Client: My target is a DUF3224 domain-containing protein from Alteromonas. The site spans several strands and adjoining loops, one of them rich in aspartate.

Target sequence: MKKIVGEFDVELNPVEPTFMADDDNTVNRMTISKTYKGELSASGKGEMLSVVTPVQGSAGYVAMEIIKGSVEGKTGAFVVQHSGIMGPSGEALNIPIIPNSGSGELSGIVGSMQIKVNNGKHYYELEYGLQEPD

Starting nanobody: QVQLQESGGGLVQAGGSLRLSCAASGSIVKSAINTWYRQAPGKQREWVATMMTGGRTFYASSVEGRFTLSRDNAKNTVYLQMNSLKPEDTAVYYCNLVKDLTNYWGQGTQVTVSS

Structure prediction before any mutation:
């Protein structure tokens, strides 16, 4: 497994959700558009569905994101799934690559992503390998 | 502690206009996501419009072309201009600001559109 890091830009565009809570929870639905820079040079497109609870800082989301471009010069696409829970005790964020979602030179890609925000900038860490499925 | 105060609601005839204001007590509006929701009696709360931190605006299909979001960063205020009002727009309108996963809510302002 290799680890690459870089920056990305993200644009989140709200869309009308198909359901709402009857209580103080707030449902949000957004499209995702990302530009990854550096050793991952790619676009990301997807959607997220989130709930913000009445407790400050307590929220959760899920998303699907297709990433298309190059990883250390290898061209193709792959898909990541996001699940995130944020609360008073911190964050639990998991962004695995969906097995067998790789295409082109990224066929067999496996791994996961981490995201960090520092001084208003977004950073990624992609830990990945290229494996043959059994 | 940020507080939101909504104003500008009231009674208006169909086809008329109202401008809702949502004033924040702190310097938050420039860096927050603003969403307006509404809730009519006996109905679920519905999303009306959102302004992202960069100023881009998005609207529910039921209000697009009739409602316009704006903000005045110097006054720490966001606005919802509502034109061509219909009886179906009758609801309590709620201002929401989100910054750093923190929700700030107004108490709501009543809009009543008579036919």
């Amino acid at each position: 497994m290799k680890k690459i890091v870089g920056e990305f830009d993200v644009e989140l565009n709200p869309v009308e959700p198909t359901f709402m809570a009857d209580d103080d929870n707030t449902v949000n639905r957004m499209t995702i558009s990302k530009t990854y820079k550096g050793e991952l040079s790619a676009s990301g497109k997807g959607e997220m569905l989130s709930v913000v609870t009445p407790v400050q800082g307590s929220a959760g989301y899920v998303a699907m994101e297709i990433i298309k471009g190059s990883v250390e010069g290898k061209t193709g696409a792959f898909v990541v799934q996001h699940s995130g829970i944020m609360g008073p005790s911190g964050e639990a964020l998991n962004i695995p690559i969906i097995p067998n979602s790789g295409s082109g030179e990224l066929s067999g890609i496996v791994g996961s992503m981490q995201i960090k925000v520092n001084n208003g900038k977004h950073y990624y860490e992609l830990e990945y390998g290229l494996q043959e499925p059994d | 502690q940020v507080q939101l105060q909504e104003s500008g609601g009231g009674l208006v005839q169909a086809g008329g206009s109202l401008r809702l204001s949502c004033a924040a007590s702190g310097s938050i509006v420039k860096s927050a996501i603003n969403t307006w929701y509404r809730q009519a009696p006996g109905k679920q709360r519905e999303w009306v419009a959102t302004m992202m931190t960069g100023g881009r605006t998005f609207y529910a299909s039921s209000v697009e072309g009739r409602f316009t979001l704006s903000r005045d960063n110097a006054k720490n205020t966001v606005y919802l201009q509502m034109n061509s009002l219909k009886p179906e727009d009758t609801a309590v309108y709620y201002c929401n600001l989100v910054k750093d996963l923190t929700n700030y809510w107004g108490q709501g302002t009543q809009v009543t559109v008579s036919s």

How should I read the results?

Consultant: Every structure and effect on binding here is computed, not measured. Each mutant is built on the best design so far and compared with it. Numbering runs sequentially along each chain, without an antibody scheme, and substitutions are always in the nanobody.

Client: What does Ile33→Met do? This CDR1 isoleucine has no steady contact with the target.

Consultant: It is predicted to stabilize the complex, and is carried forward. Met33 rests against the target's Met30, so the longer, flexible side chain probably reaches a nonpolar patch that isoleucine misses.

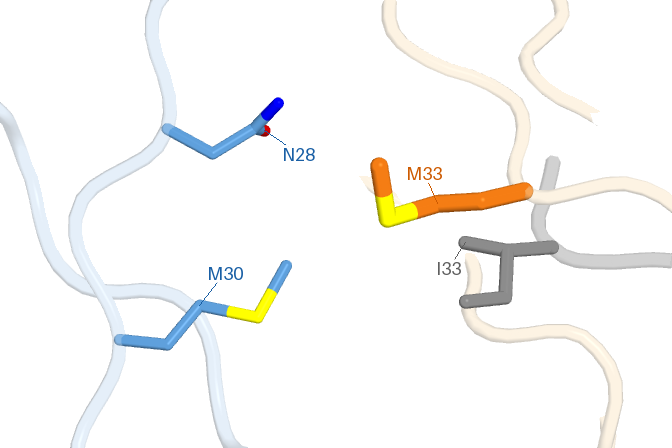
Ile33→Met near target Asn28 and Met30, with the old side chain gray, the new one orange and target residues blue. Throughout, dashed lines are the polar contacts of just the one model drawn; the text follows the consensus of the predictions, so the two can differ.

Client: And Leu101→Asp in CDR3? The leucine lies against target Gly57 and Met86, with a backbone hydrogen bond to Gly57.

Consultant: That is predicted to destabilize the complex strongly. Aspartate keeps the backbone bond and touches target Ala59, but loses Met86, while the binder's Arg45 loses contacts with the acidic loop. Placing a charge on a nonpolar patch is probably costly.

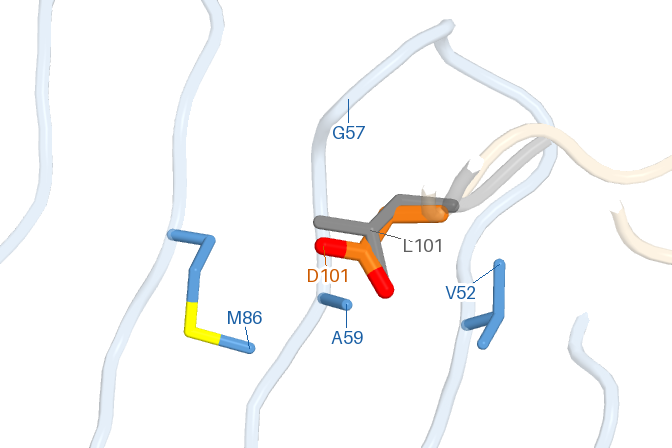
Leu101→Asp beside target Gly57, Ala59 and Met86.

Client: What about Asn96→Thr + Leu101→Gly + Asn103→Tyr, all in CDR3? Besides the leucine's contacts, Asn96 hydrogen-bonds to target Thr26, and Asn103 to the target backbone at Asp24, Val52 and Thr53.

Consultant: Together they are predicted to destabilize the complex greatly. No reliable binding pose emerges. Glycine removes a nonpolar side chain and may loosen the loop, but the three effects cannot be separated.

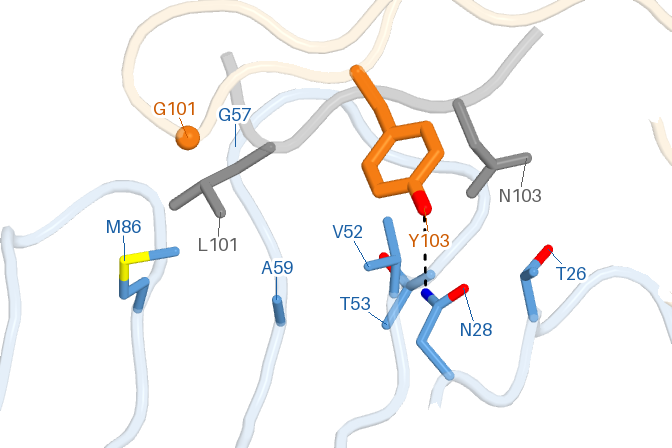
Asn103→Tyr and Leu101→Gly with target Thr26, Val52, Gly57 and Met86.

Client: Thr102 in CDR3 touches target Gln56. How does Thr102→Val fare?

Consultant: This mutant is predicted to destabilize the complex. Valine still touches Gln56, so the local contacts don't explain the result. Elsewhere, the binder's Tyr37 gains a contact, while its Arg45 and Trp105 lose some with the acidic loop, which may contribute.

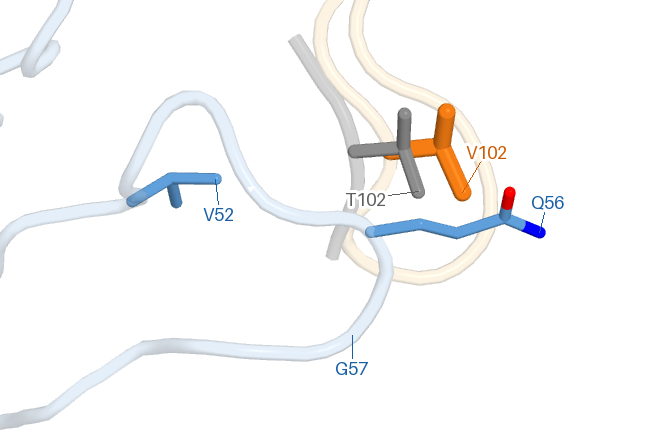
Thr102→Val beside target Val52, Gln56 and Gly57.

Client: And Met52→Phe, where the CDR2 methionine sits against target Pro14?

Consultant: It is predicted to destabilize the complex severely, and the nanobody can no longer be placed with confidence. A rigid ring may not fit where methionine can bend around the proline.

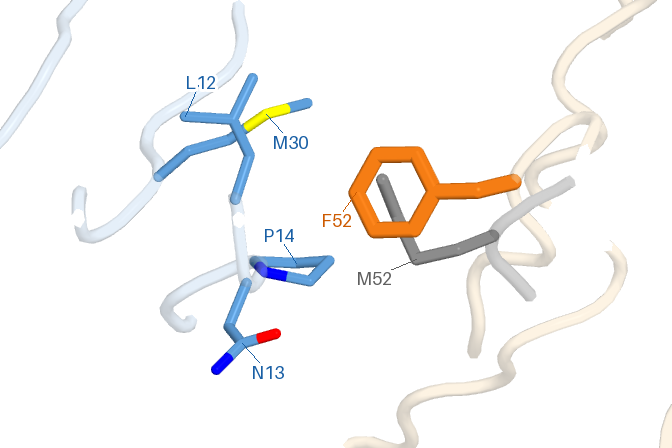
Met52→Phe near target Leu12, Pro14 and Met30.

Client: What happens with Thr102→Arg, again replacing the threonine that touches target Gln56?

Consultant: Arginine is predicted to stabilize the complex, and joins Met33 in the best design so far. It lies along target Pro54, Val55 and Gln56 and hydrogen-bonds to the Pro54 backbone. The binder's Val98 and Asp100 also gain contacts. A long, positive side chain may suit this loop on an acidic target.

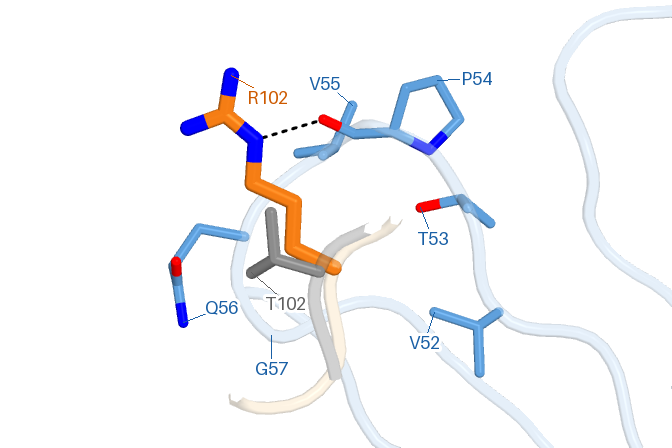
Thr102→Arg alongside target Pro54, Val55 and Gln56.

Client: Gly54 in CDR2 makes no lasting target contact. What of Gly54→Asn?

Consultant: Predicted stability is essentially unchanged, so glycine stays. Asparagine finds no partner either, probably because it sits too far from the target.

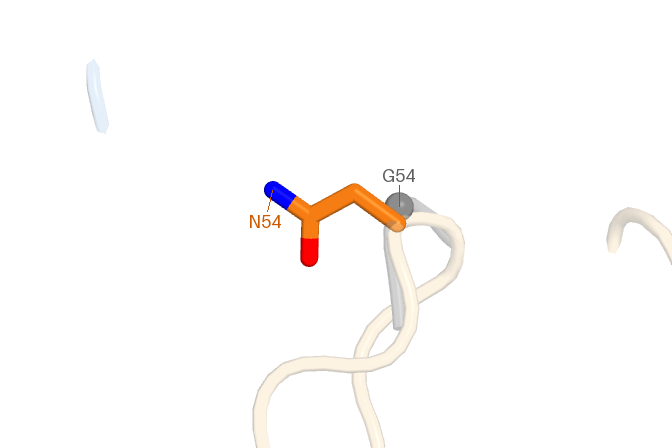
Gly54→Asn, with no target residue close enough to draw.

Client: How about Arg56→His + Phe58→Tyr + Leu101→Phe? In CDR2, Arg56 forms a salt bridge with target Glu11 and hydrogen bonds with Leu12 and Asn13, while Phe58 touches Asn13 and Pro14. Leu101 now meets target Gly57, Ala59 and Met86.

Consultant: The combination is predicted to destabilize the complex strongly. Tyr58 adds a hydrogen bond to Asn13, but His56 holds none of arginine's contacts and Phe101 loses Met86. Either loss could outweigh the new bond.

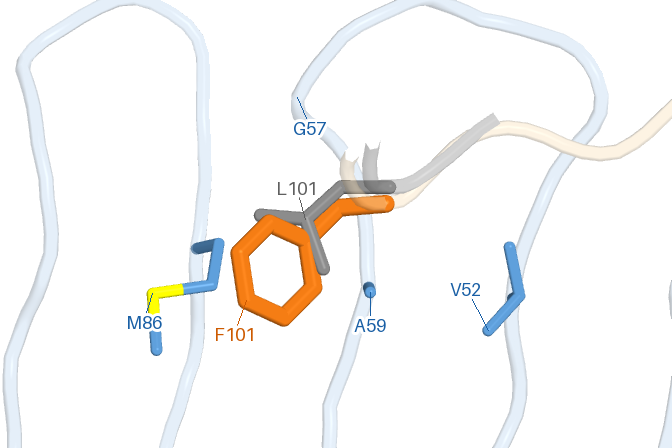
Leu101→Phe with target Gly57, Ala59 and Met86.

Client: And Arg56→Phe alone, at the arginine paired with target Glu11?

Consultant: It is predicted to destabilize the complex greatly, leaving no dependable pose. Phenylalanine offers neither a charge nor side-chain hydrogen bonds, which this polar stretch of strand appears to need.

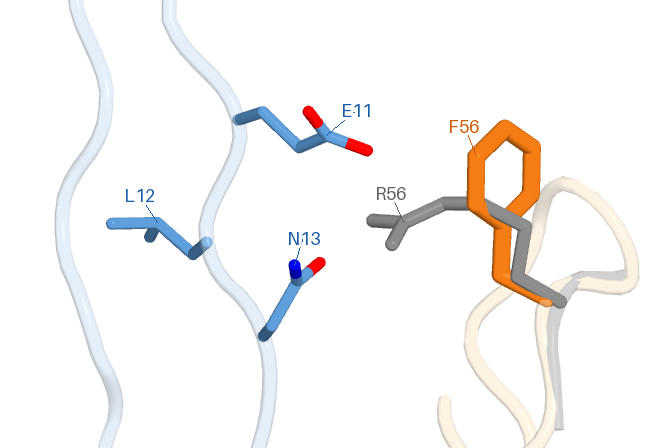
Arg56→Phe, laid onto the earlier design's pose, near target Glu11, Leu12 and Asn13.

Client: What does Leu101→Thr do, given the leucine's contacts with target Gly57, Ala59 and Met86?

Consultant: Threonine is predicted to destabilize the complex sharply. It adds a hydrogen bond to the Gly57 backbone but reaches neither Ala59 nor Met86. Aspartate and phenylalanine also lose Met86, suggesting that leucine's shape matters along with its nonpolar character.

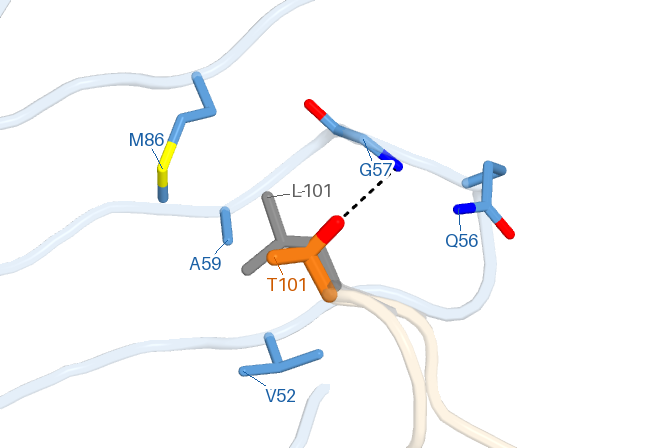
Leu101→Thr near target Gly57, Ala59 and Met86.

Client: Consider Asn34→Met + Thr53→Pro + Val98→Ile. Asn34 in CDR1 and Thr53 in CDR2 have no steady target contacts, while Val98 in CDR3 touches target Thr26 and Val52.

Consultant: This set is predicted to stabilize the complex, so all three enter the best design so far. Ile98 touches the same two residues, and the others still have no steady partner, so the contacts give no clear explanation. Isoleucine might fill space better, or methionine and proline might steady their loops, but none can be credited individually.

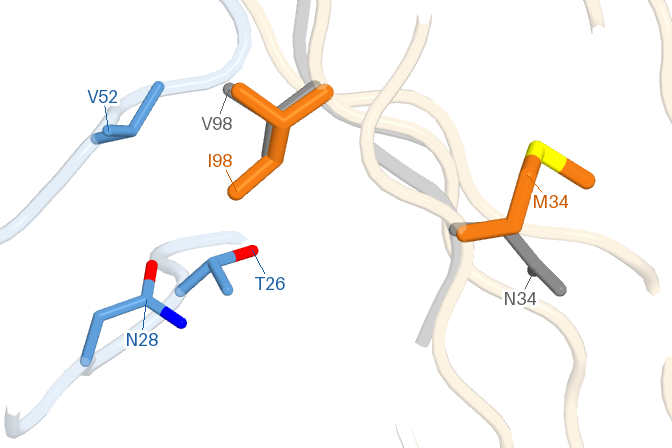
Val98→Ile and Asn34→Met with target Thr26, Asn28 and Val52.

Client: And Thr57→Ala, at a CDR2 threonine with no regular target partner?

Consultant: The complex is predicted to be about as stable, and threonine is retained. Alanine also stays clear of the target. Neighboring Arg56 loses some contacts but keeps its salt bridge, which may be what counts.

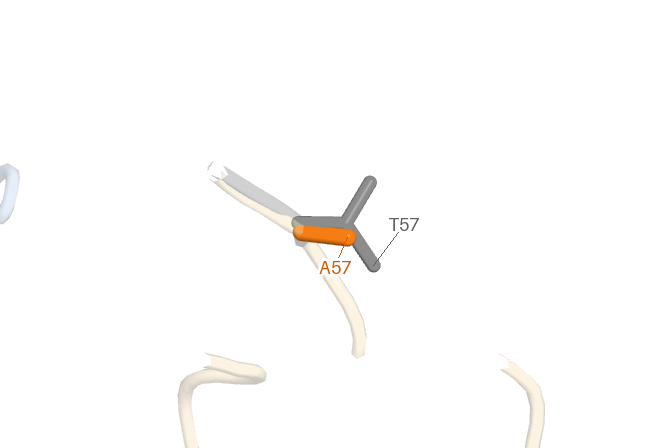
Thr57→Ala, with no target residue near enough to show.

Client: Thr50 in CDR2 rests on target Pro14. What comes of Thr50→Tyr?

Consultant: It is predicted to destabilize the complex strongly. Tyrosine keeps Pro14, reaches target Met30 and hydrogen-bonds to target Asn28, while the binder's Arg45 loses target Met20. Those contacts hardly explain so large a penalty, though the bulky ring may crowd the interface.

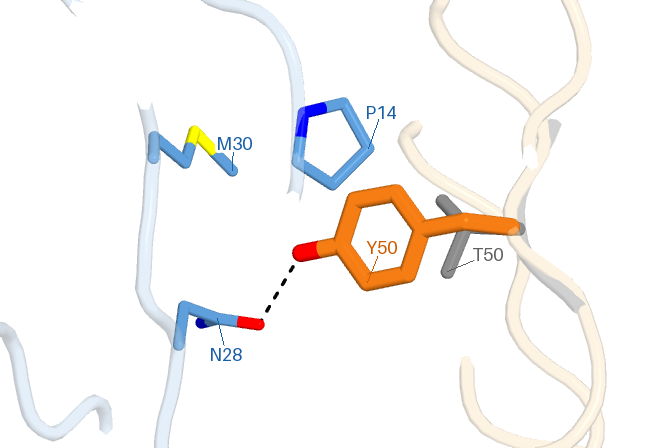
Thr50→Tyr among target Pro14, Asn28 and Met30.

Client: What about Lys30→Ser? That CDR1 lysine has no persistent contact with the target.

Consultant: No real change in stability is predicted, and lysine remains. Serine doesn't engage the target either, so this position seems to contribute little.

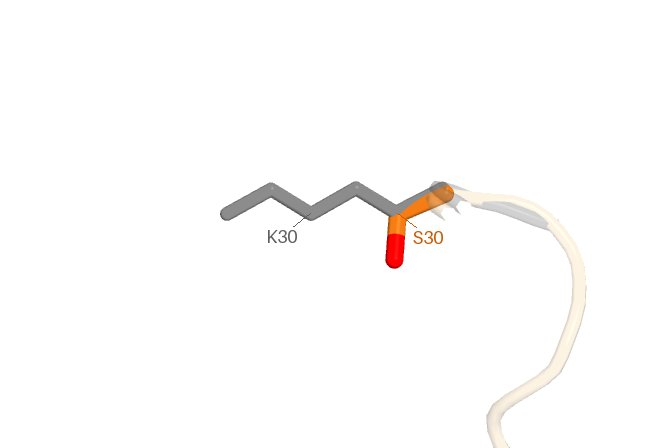
Lys30→Ser, with no target residue within drawing range.

Client: And Asn96→Thr + Asp100→Phe + Arg102→Tyr in CDR3? Asn96 bonds to target Thr26, Asp100 only grazes target Gln56 and Gly57, and Arg102 lies along target Pro54 to Gln56.

Consultant: These are predicted to destabilize the complex severely, with no trustworthy pose. Both mutants containing Asn96→Thr fare this way, hinting that its hydrogen bond matters, but neither isolates it. Swapping two charged residues for rings could also be responsible.

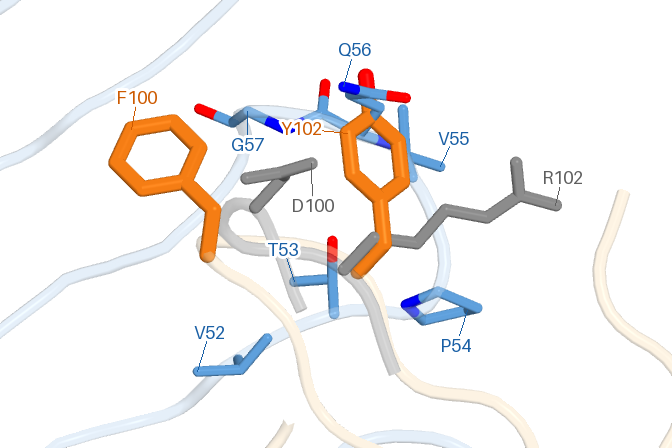
Arg102→Tyr and Asp100→Phe, laid onto the earlier design's pose, beside target Val52 through Gly57.

Client: How does Gly54→Asn + Arg56→Lys + Thr57→Ala compare? Of these CDR2 residues, only Arg56 engages the target, at Glu11, Leu12 and Asn13.

Consultant: It is predicted to leave stability about the same, and isn't adopted. Lysine keeps the Glu11 salt bridge without the hydrogen bonds to Leu12 and Asn13, and the binder's Met52 picks up target Met30. Set beside histidine and phenylalanine, this suggests that positive charge is the main requirement at position 56.

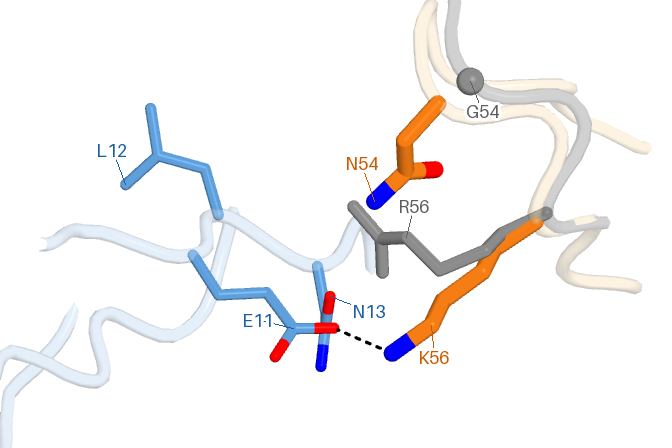
Arg56→Lys and Gly54→Asn with target Glu11, Leu12 and Asn13.

Client: What about Asn103→Gly? This CDR3 asparagine now hydrogen-bonds to target Asp24, Thr26, Val52 and Thr53, and touches Pro54.

Consultant: Predicted stability hardly moves, and asparagine stays. Glycine retains only the bond between its backbone and that of target Thr53. Perhaps the side chain's hydrogen bonds do little more than repay the cost of shedding water.

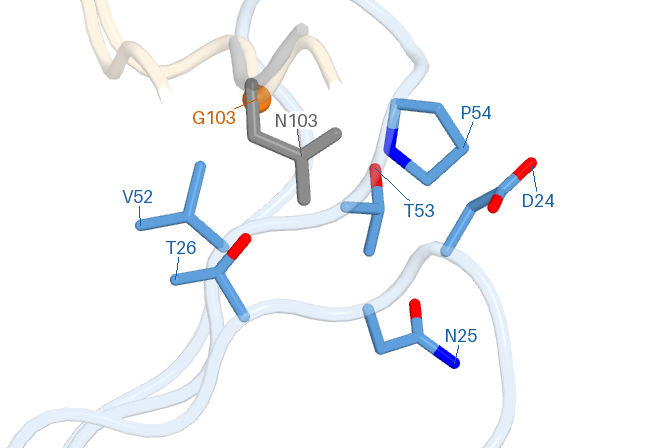
Asn103→Gly near target Asp24, Thr26, Val52 and Thr53.

Client: And Arg102→Lys, where arginine bonds to the target's Pro54 backbone and touches Pro54, Val55 and Gln56?

Consultant: The two are predicted to give similarly stable complexes, so arginine is kept. Lysine touches only Gln56, as threonine and valine do. Length or positive charge therefore seems a better explanation of arginine's advantage than its extra contacts.

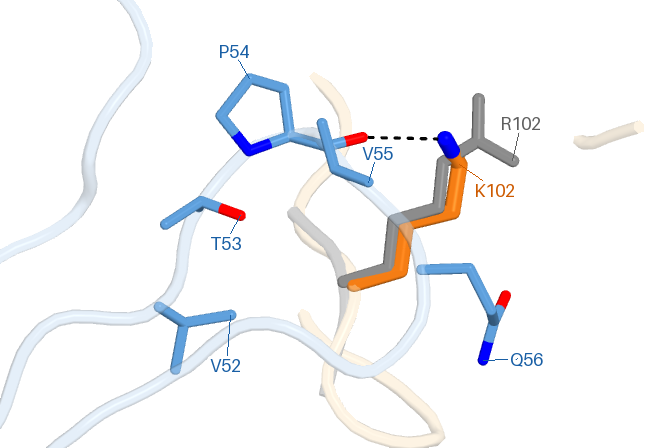
Arg102→Lys beside target Pro54, Val55 and Gln56.

Client: Which design comes out best overall?

Consultant: The one carrying Ile33→Met + Asn34→Met + Thr53→Pro + Val98→Ile + Thr102→Arg. Relative to the start, these are predicted to stabilize the complex greatly, and the interface is modelled with confidence.

Final sequence: QVQLQESGGGLVQAGGSLRLSCAASGSIVKSAMMTWYRQAPGKQREWVATMMPGGRTFYASSVEGRFTLSRDNAKNTVYLQMNSLKPEDTAVYYCNLIKDLRNYWGQGTQVTVSS

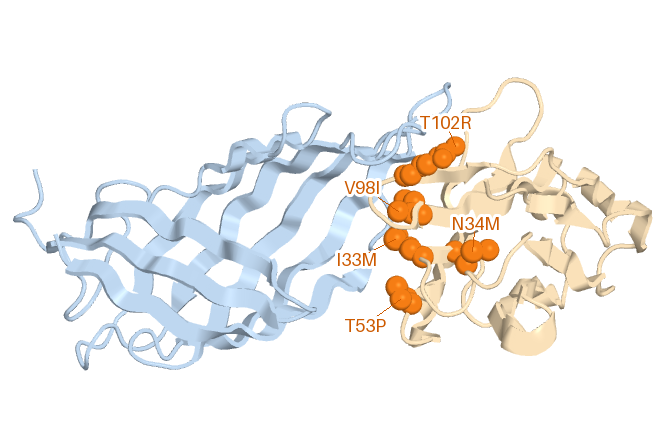
The whole final complex, with the target pale blue, the binder pale orange and side chains that differ from the start as orange spheres.

Client: So what does this target want from a binder?

Consultant: The predictions favor well-fitted nonpolar side chains: Leu101 against target Gly57 and Met86, Met33 against target Met30, and flexible Met52 with small Thr50 around target Pro14. They also favor a long, positive residue, arginine or lysine, both at 56 opposite target Glu11 and at 102 beside target Gln56. Ile98, against target Thr26 and Val52, is supported only together with Met34 and Pro53.

The modelled interface also uses Asn96, Phe58 and framework residues, though their individual importance is untested. In the framework, Trp47 covers target Val15 to Pro17, Tyr37 meets target Met20, and Arg45 and Trp105 bond to the acidic loop's backbone.

The predictions argue against rings at binder positions 50, 52 and 56, valine at 102, and replacing Leu101. Positions 30, 54, 57 and 103 tolerate the substitutions tried. Shape and charge appear to be better guides here than added hydrogen bonds.